Side-chain substitutions in a minibinder against a PH domain-containing protein

The starting design is a 67-residue minibinder with two helices joined by a loop. Its target is a PH domain-containing protein from Geminigeraceae, of which the sequence given here may be a single domain. All structures are computed, and every binding outcome is a prediction drawn from a modelled interface, with nothing measured.

Target sequence: MQLFGSGGESRELLKRHHNDAGPALTLTQVGLGQSRGYLLVREMPDGSGMRRWCVLKEDRLWLFESPDSPKPGQSIHLEEAVVSDGARWRNTEQSNSFQVRTASGRHYIMQAKSSGDANMWIRAMRQHTAKETPNQIMDKAERAIQKAELANALRLSQHASRVRRKDAIKAERPDVKATTDE

Starting design: MSRYSEGRRKAYKALKLGEFLEDSNAHYDYLVENGELDEEDDEAVKAFFDEMKEEAKELLEDFDASN

This is the structural model for those sequences.
Amino acid sequence: MQLFGSGGESRELLKRHHNDAGPALTLTQVGLGQSRGYLLVREMPDGSGMRRWCVLKEDRLWLFESPDSPKPGQSIHLEEAVVSDGARWRNTEQSNSFQVRTASGRHYIMQAKSSGDANMWIRAMRQHTAKETPNQIMDKAERAIQKAELANALRLSQHASRVRRKDAIKAERPDVKATTDE
Amino acid sequence: MSRYSEGRRKAYKALKLGEFLEDSNAHYDYLVENGELDEEDDEAVKAFFDEMKEEAKELLEDFDASN
Repeated sequence: MQLFGSGGESRELLKRHHNDAGPALTLTQVGLGQSRGYLLVREMPDGSGMRRWCVLKEDRLWLFESPDSPKPGQSIHLEEAVVSDGARWRNTEQSNSFQVRTASGRHYIMQAKSSGDANMWIRAMRQHTAKETPNQIMDKAERAIQKAELANALRLSQHASRVRRKDAIKAERPDVKATTDE
Repeated sequence: MSRYSEGRRKAYKALKLGEFLEDSNAHYDYLVENGELDEEDDEAVKAFFDEMKEEAKELLEDFDASN
């Protein structure tokens, strides 16, 4: 683990958990998506069942703690995934359940509140399991980059304005010690 | 062995960068909202963006090495 390299507190403040599940985005960044709702989600083989507010957007299912969570959520990548009706856990058929096996080999059991909801989730997710073309992937990339660059540009503009204000204040009170002391 | 054609490799590389950048912006907003990052602390803000740039470079290098 590379927990050290410089700086201590600044490094910990800026470090975020990068994992092999892909990026983490907030609810505001994901938006409404195509489908939303609670699912009980269990990552096999050893995961605990966790109730998650799920948002399906394009080829990712985003997982949040609640519909009001400010915390960035993790996602499940659905391209080339297999979504199967029904699931067993500990030799017991789980109610209103289905399974997701991702292309990367991750395996999830999910339960909805009703069989109707489970079927709706299965159908919705299956619409996004097809392999995308290079052009479709590039279009998603360009949208993500553009969105991030606009947000970043706003933040940098606000920072630069603060720096310019500080510099203007400094210029109004020049350093006379450097020029007059002998 | 690479699992991607040249066109798919290029597209996924761009997508990984885009998703990382979105992820980093969400993380920045989260830290500010929780009071863990002070937007008036110029050194902390600069450190965040400098680290983001370095992480992006590492991510792209790792992608190239793996694909």

The binder's first helix lies along the target helix that carries P134, I137, M138, A141 and A144, and also meets the target loop around P23 and L25. The binder's connecting loop and the beginning of its second helix reach target N152, R155, H159, R162 and K166. Each design below makes one mutation in the reference, meaning the best design up to that point, and is compared with it. The starting design is the first reference.

1. L to V at position 37 shortens a hydrophobic side chain in the binder's loop, where the leucine has no steady contact with the target. The mutation leaves predicted binding essentially unchanged. The valine makes no steady contact either, although the binder shifts and its D42 gains a hydrogen bond to target H159. With no target contact to lose, the position probably tolerates the smaller residue. The reference keeps L37.

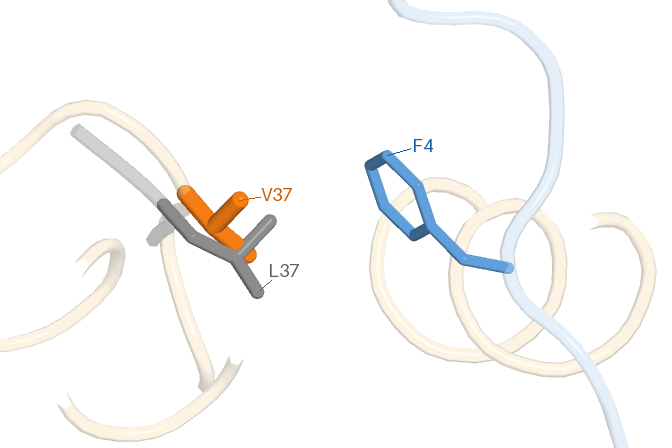
L to V at binder position 37 near target F4, with the old binder laid onto the new pose; in the close-ups the old side chain is gray, the new one orange and target residues blue. Dashes in these pictures mark polar contacts in a single prediction; the text counts only contacts that most of the models share.

2. R to Q at position 8 replaces a charged residue in the first helix with a shorter, neutral one. The arginine forms a salt bridge with target E79, hydrogen-bonds to the backbone of target E132 and packs against target P134 and K131, despite sharing the lysine's charge. The change is predicted to hurt binding severely. The model no longer places the binder with confidence, so no new contacts can be described. Glutamine can donate hydrogen bonds, but it probably lacks the charge and reach needed to engage E79 and the backbone together. R8 stays.

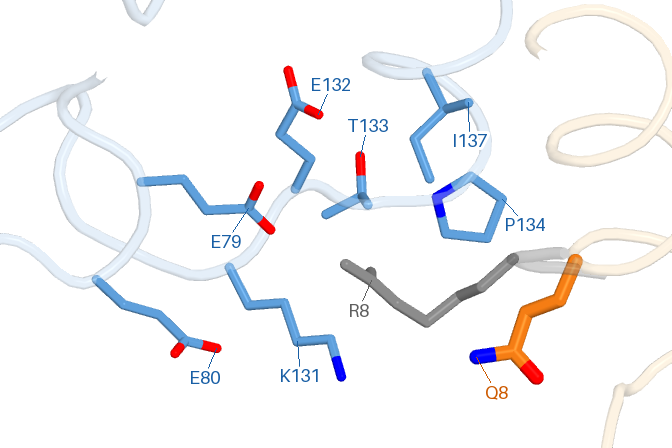
R to Q at binder position 8, with target E79, K131, E132 and P134 among the residues drawn.

3. L to F at position 15 puts an aromatic ring in the first helix, where the leucine rests against target I137, K140 and A141. Following this mutation, the target is expected to be bound far more weakly than by the reference. No reliable pose emerges. Both residues are hydrophobic, so the likely difficulty is shape, with the broad, rigid ring unable to settle where leucine fits. The mutation is dropped.

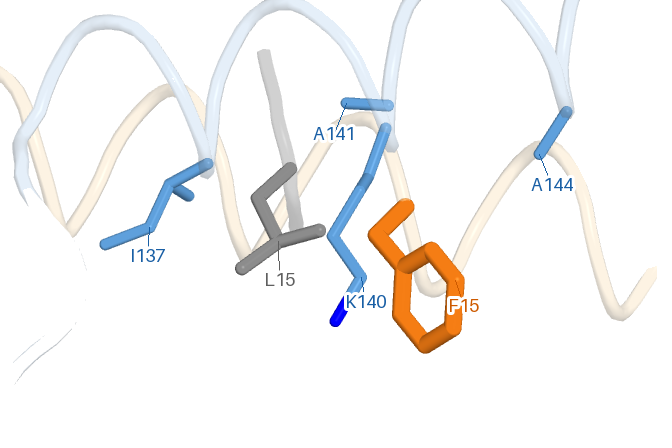
L to F at binder position 15, beside target I137, K140, A141 and A144.

4. G to A at position 18 adds a methyl group to the first helix at a point that only grazes target A141, A144 and I145. By prediction, the mutation is a setback. The binder's placement becomes uncertain. Alanine ordinarily stabilizes a helix relative to glycine, which suggests that the cost arises at the interface: the two helices may approach too closely here to admit even a methyl group. The glycine is retained.

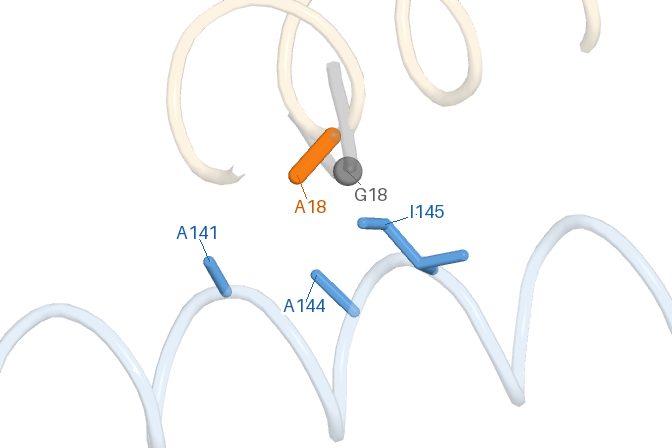
G to A at binder position 18, facing target A141, A144 and I145.

5. A to S at position 44 adds a hydroxyl group in the second helix, at a residue with no steady target contact. The mutation is computed to be about binding-neutral. The pose moves, but the serine also stays clear of the target. A small polar group presumably matters little this far from the interface, and the reference is unchanged.

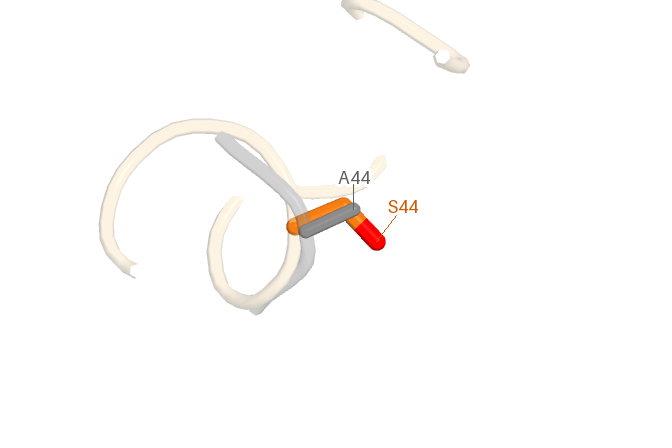
A to S at binder position 44, with the old binder laid onto the new pose and no target residue close enough to be drawn.

6. E to H at position 22 exchanges a flexible acid in the first helix for an imidazole ring. The glutamate packs against target L25 and A144, and has a backbone-mediated hydrogen bond with target Q29. The mutation greatly weakens predicted binding to the target. The model finds no dependable arrangement of the two proteins. The ring may fit poorly between L25 and A144, and removing a negative charge near target K147 may add to the cost. E22 is kept.

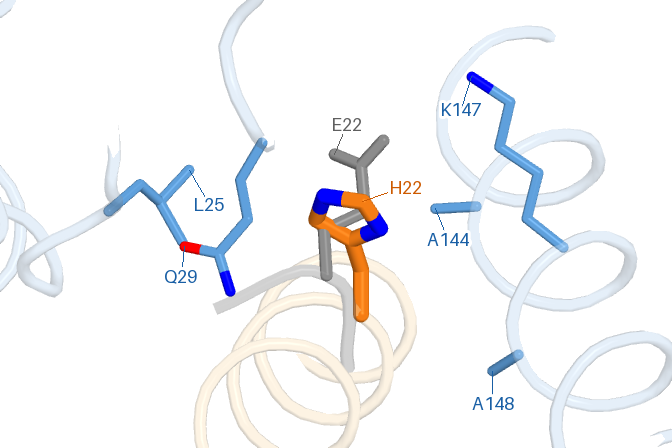
E to H at binder position 22, among target L25, Q29, A144, K147 and A148.

7. R to K at position 8 keeps a positive charge at the site where arginine engages target E79, K131, P134 and the backbone of E132. The change hurts modelled binding, though less drastically than glutamine does. Again the pose is uncertain. Taken together, the two substitutions suggest that charge supplies only part of what is needed. Arginine's flat guanidinium group can donate hydrogen bonds to an acid and a backbone carbonyl at once, an arrangement that lysine's single amine may not reproduce. The arginine remains.

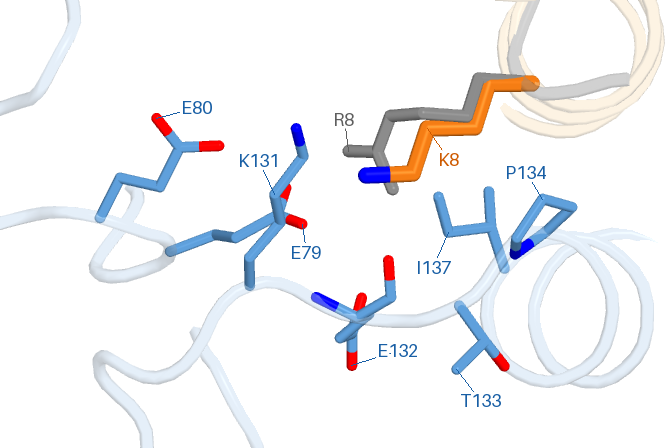
R to K at binder position 8, with the variant laid onto the earlier design's pose beside target E79, K131, E132 and P134.

8. L to M at position 17 substitutes an unbranched, more flexible side chain for a first-helix leucine that has no steady contact with the target. With this mutation, the target is predicted to be bound better than by the reference. The methionine has no steady contact either. The binder shifts, its E39 gains a salt bridge with target R162, and its N25 loses both hydrogen bonding and packing with target R155. This exchange does not clearly explain the gain, which may arise indirectly from packing within the binder. The design with M17 becomes the reference.

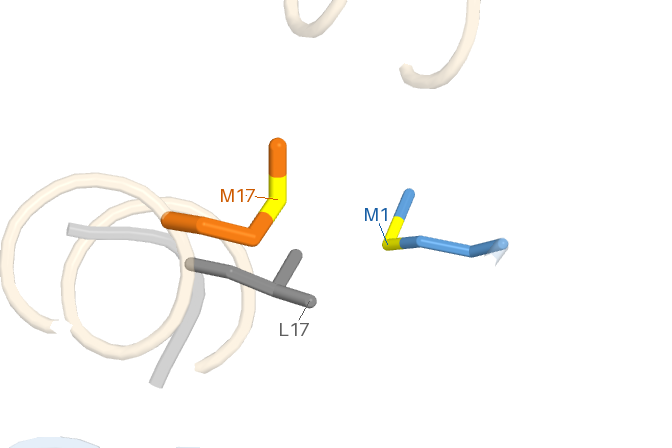
L to M at binder position 17, with target M1 drawn.

9. F to D at position 49 places a short acid in the second helix, where the phenylalanine packs against target R155 in the current reference. The mutation is likely a setback for predicted binding. The aspartate does form a salt bridge with R155, and the pose shifts. An exposed ion pair competes with water, and here it seems a poor replacement for an aromatic face against the arginine. The ring may also support the binder's own fold. F49 is retained.

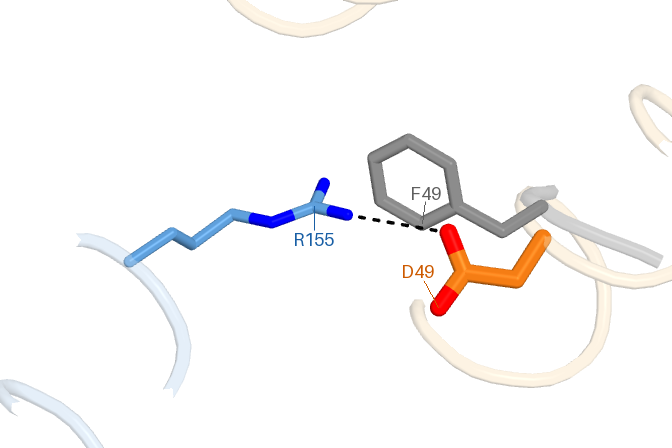
F to D at binder position 49 next to target R155, with the old binder laid onto the new pose.

10. A to F at position 11 greatly enlarges a first-helix residue whose methyl group nestles among target P134, I137 and M138. The mutation is a large computed loss for binding. The binder can no longer be positioned reliably. Although these neighbours are hydrophobic, alanine probably fills the available space already, so that a ring would force the helices apart. The reference keeps A11.

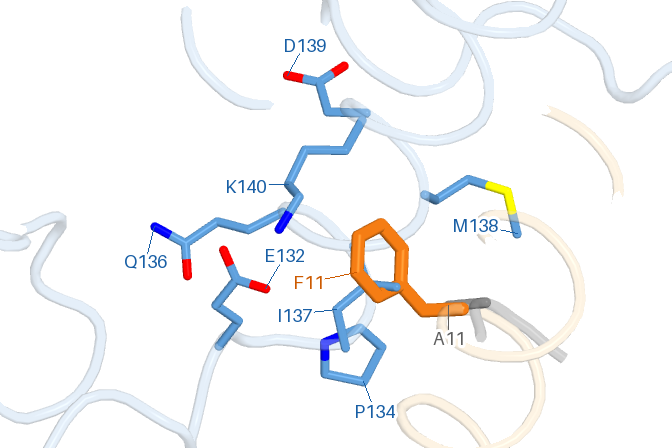
A to F at binder position 11, with the variant laid onto the earlier design's pose near target P134, I137 and M138.

11. E to V at position 19 introduces a branched hydrophobic residue into the first helix. The glutamate pairs with target R60 in the starting design, but in the current reference it only brushes target A144. The mutation weakens predicted binding to the target. The valine finds no steady contact, and in the shifted pose binder K16 packs against target H18. These contacts do not account for the loss. Possible causes are the removal of an acid that can reach R60 and valine's low preference for helices. E19 stays.

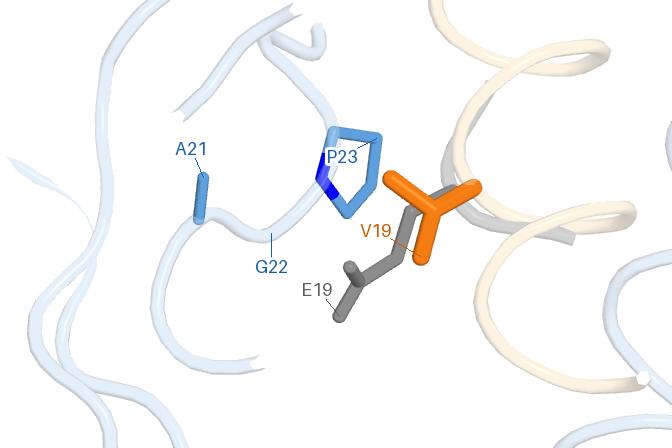
E to V at binder position 19 near target A21, G22 and P23, with the old binder laid onto the new pose.

12. L to G at position 15 removes the side chain that lies against target I137, K140 and A141. The change is predicted to hurt binding badly. The model gives no trustworthy pose. Glycine presumably leaves the hydrophobic patch uncovered and loosens the helix. Since phenylalanine is also very costly, the site appears to need a side chain close to leucine in size and shape, and L15 is kept.

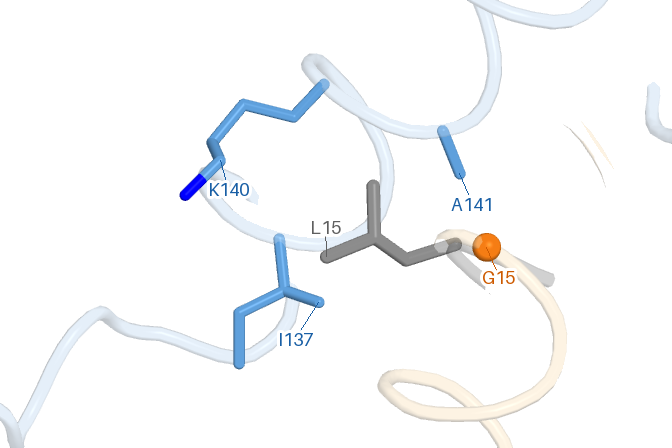
L to G at binder position 15, with the variant laid onto the earlier design's pose beside target I137, K140 and A141.

13. E to I at position 55 makes a second-helix residue hydrophobic, replacing a glutamate that has no steady target contact. After this mutation, the target is expected to be bound better than by the reference. The isoleucine packs against target R11, L14 and K15. As the pose adjusts, binder K16 hydrogen-bonds to target N19, binder F20 packs on target H18, and binder E22 on target L25. The likely explanation is that L14 and the aliphatic stems of the two basic residues form a nonpolar surface which isoleucine can cover. This design, carrying M17 and I55, becomes the reference.

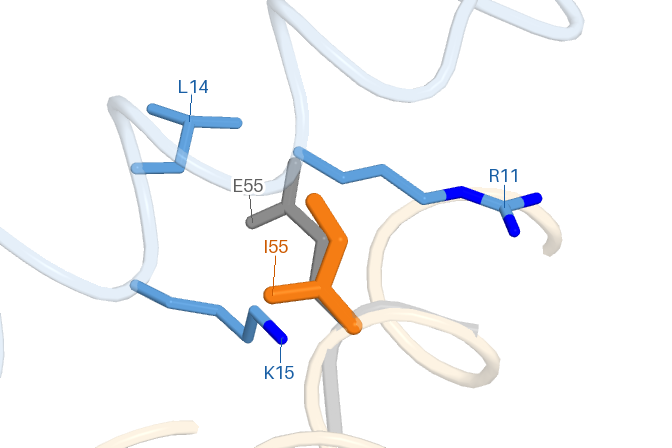
E to I at binder position 55 against target R11, L14 and K15, with the old binder laid onto the new pose.

14. D to E at position 62 lengthens an acidic side chain in the second helix, where the aspartate forms a salt bridge with target K15. The mutation is a predicted improvement. The glutamate preserves the salt bridge and also packs against K15, although it comes close to the like-charged target E12. The added packing, perhaps with glutamate's greater preference for helices, seems to outweigh that repulsion. E62 joins M17 and I55 in the reference.

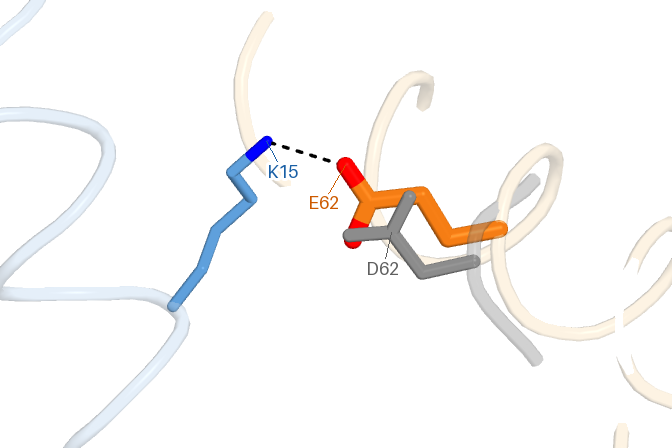
D to E at binder position 62, beside target K15.

15. E to Y at position 19 places a large aromatic residue in the first helix. In the present reference, the glutamate packs against target P23 and once more forms a salt bridge with target R60. The mutation is a large loss for modelled binding. Tyrosine still touches P23 but cannot form the salt bridge. Binder E22 also loses its packing on target L25, and binder A26 loses contact with target L25 and P72. The ring may therefore disturb the seating of the helix as well as removing a charge. As with valine, the result suggests that a flexible acid suits this site, and E19 is retained.

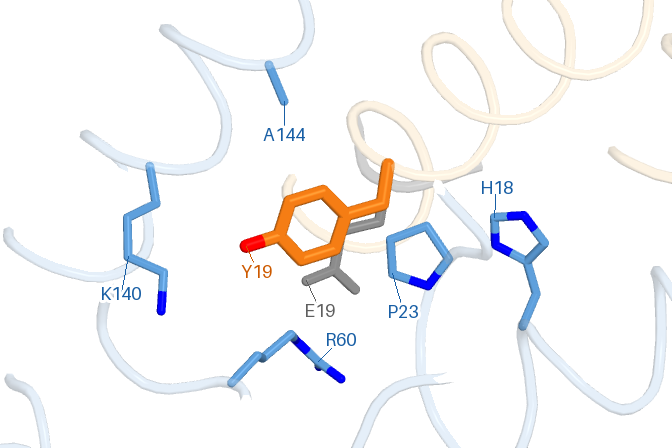
E to Y at binder position 19, with target H18, P23, R60, K140 and A144 drawn.

The best design overall is design 14, which combines L to M at position 17, E to I at position 55 and D to E at position 62. It is predicted to bind far better than the starting design, and its interface is modelled with confidence.

Final design: MSRYSEGRRKAYKALKMGEFLEDSNAHYDYLVENGELDEEDDEAVKAFFDEMKEIAKELLEEFDASN

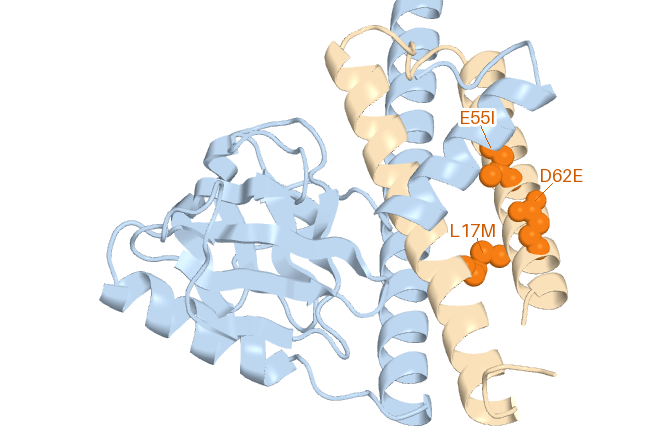
The whole final complex, with the target in pale blue, the binder in pale orange and the side chains that differ from the start as orange spheres.

The predictions favor a binder whose first helix fits closely against the target from P134 to A144. That fit calls for arginine at binder position 8 to engage target E79 and the E132 backbone, a small residue at 11, leucine at 15 and glycine at 18. Glutamate is preferred at binder position 19, within reach of target R60, and at 22, which lies against target L25 and A144 and pairs with target K147 in the final model. Methionine is favored over leucine at position 17, for reasons the contacts leave unclear.

On the second helix, the predictions favor an aromatic residue at 49 against target R155, a hydrophobic one at 55 against target R11, L14 and K15, and the longer acid at 62 for K15. The final model also has binder E51 and E58 pairing with this basic patch, and binder E39 and E40 with target R162, although these positions are untested. Binder positions 37 and 44 tolerate the conservative mutations tried. The changes to avoid, on these predictions, are added bulk at 11, 15 or 18, removal of the side chain at 15, replacement of the charged residues at 8, 19 or 22, and trading the aromatic packing at 49 for a salt bridge.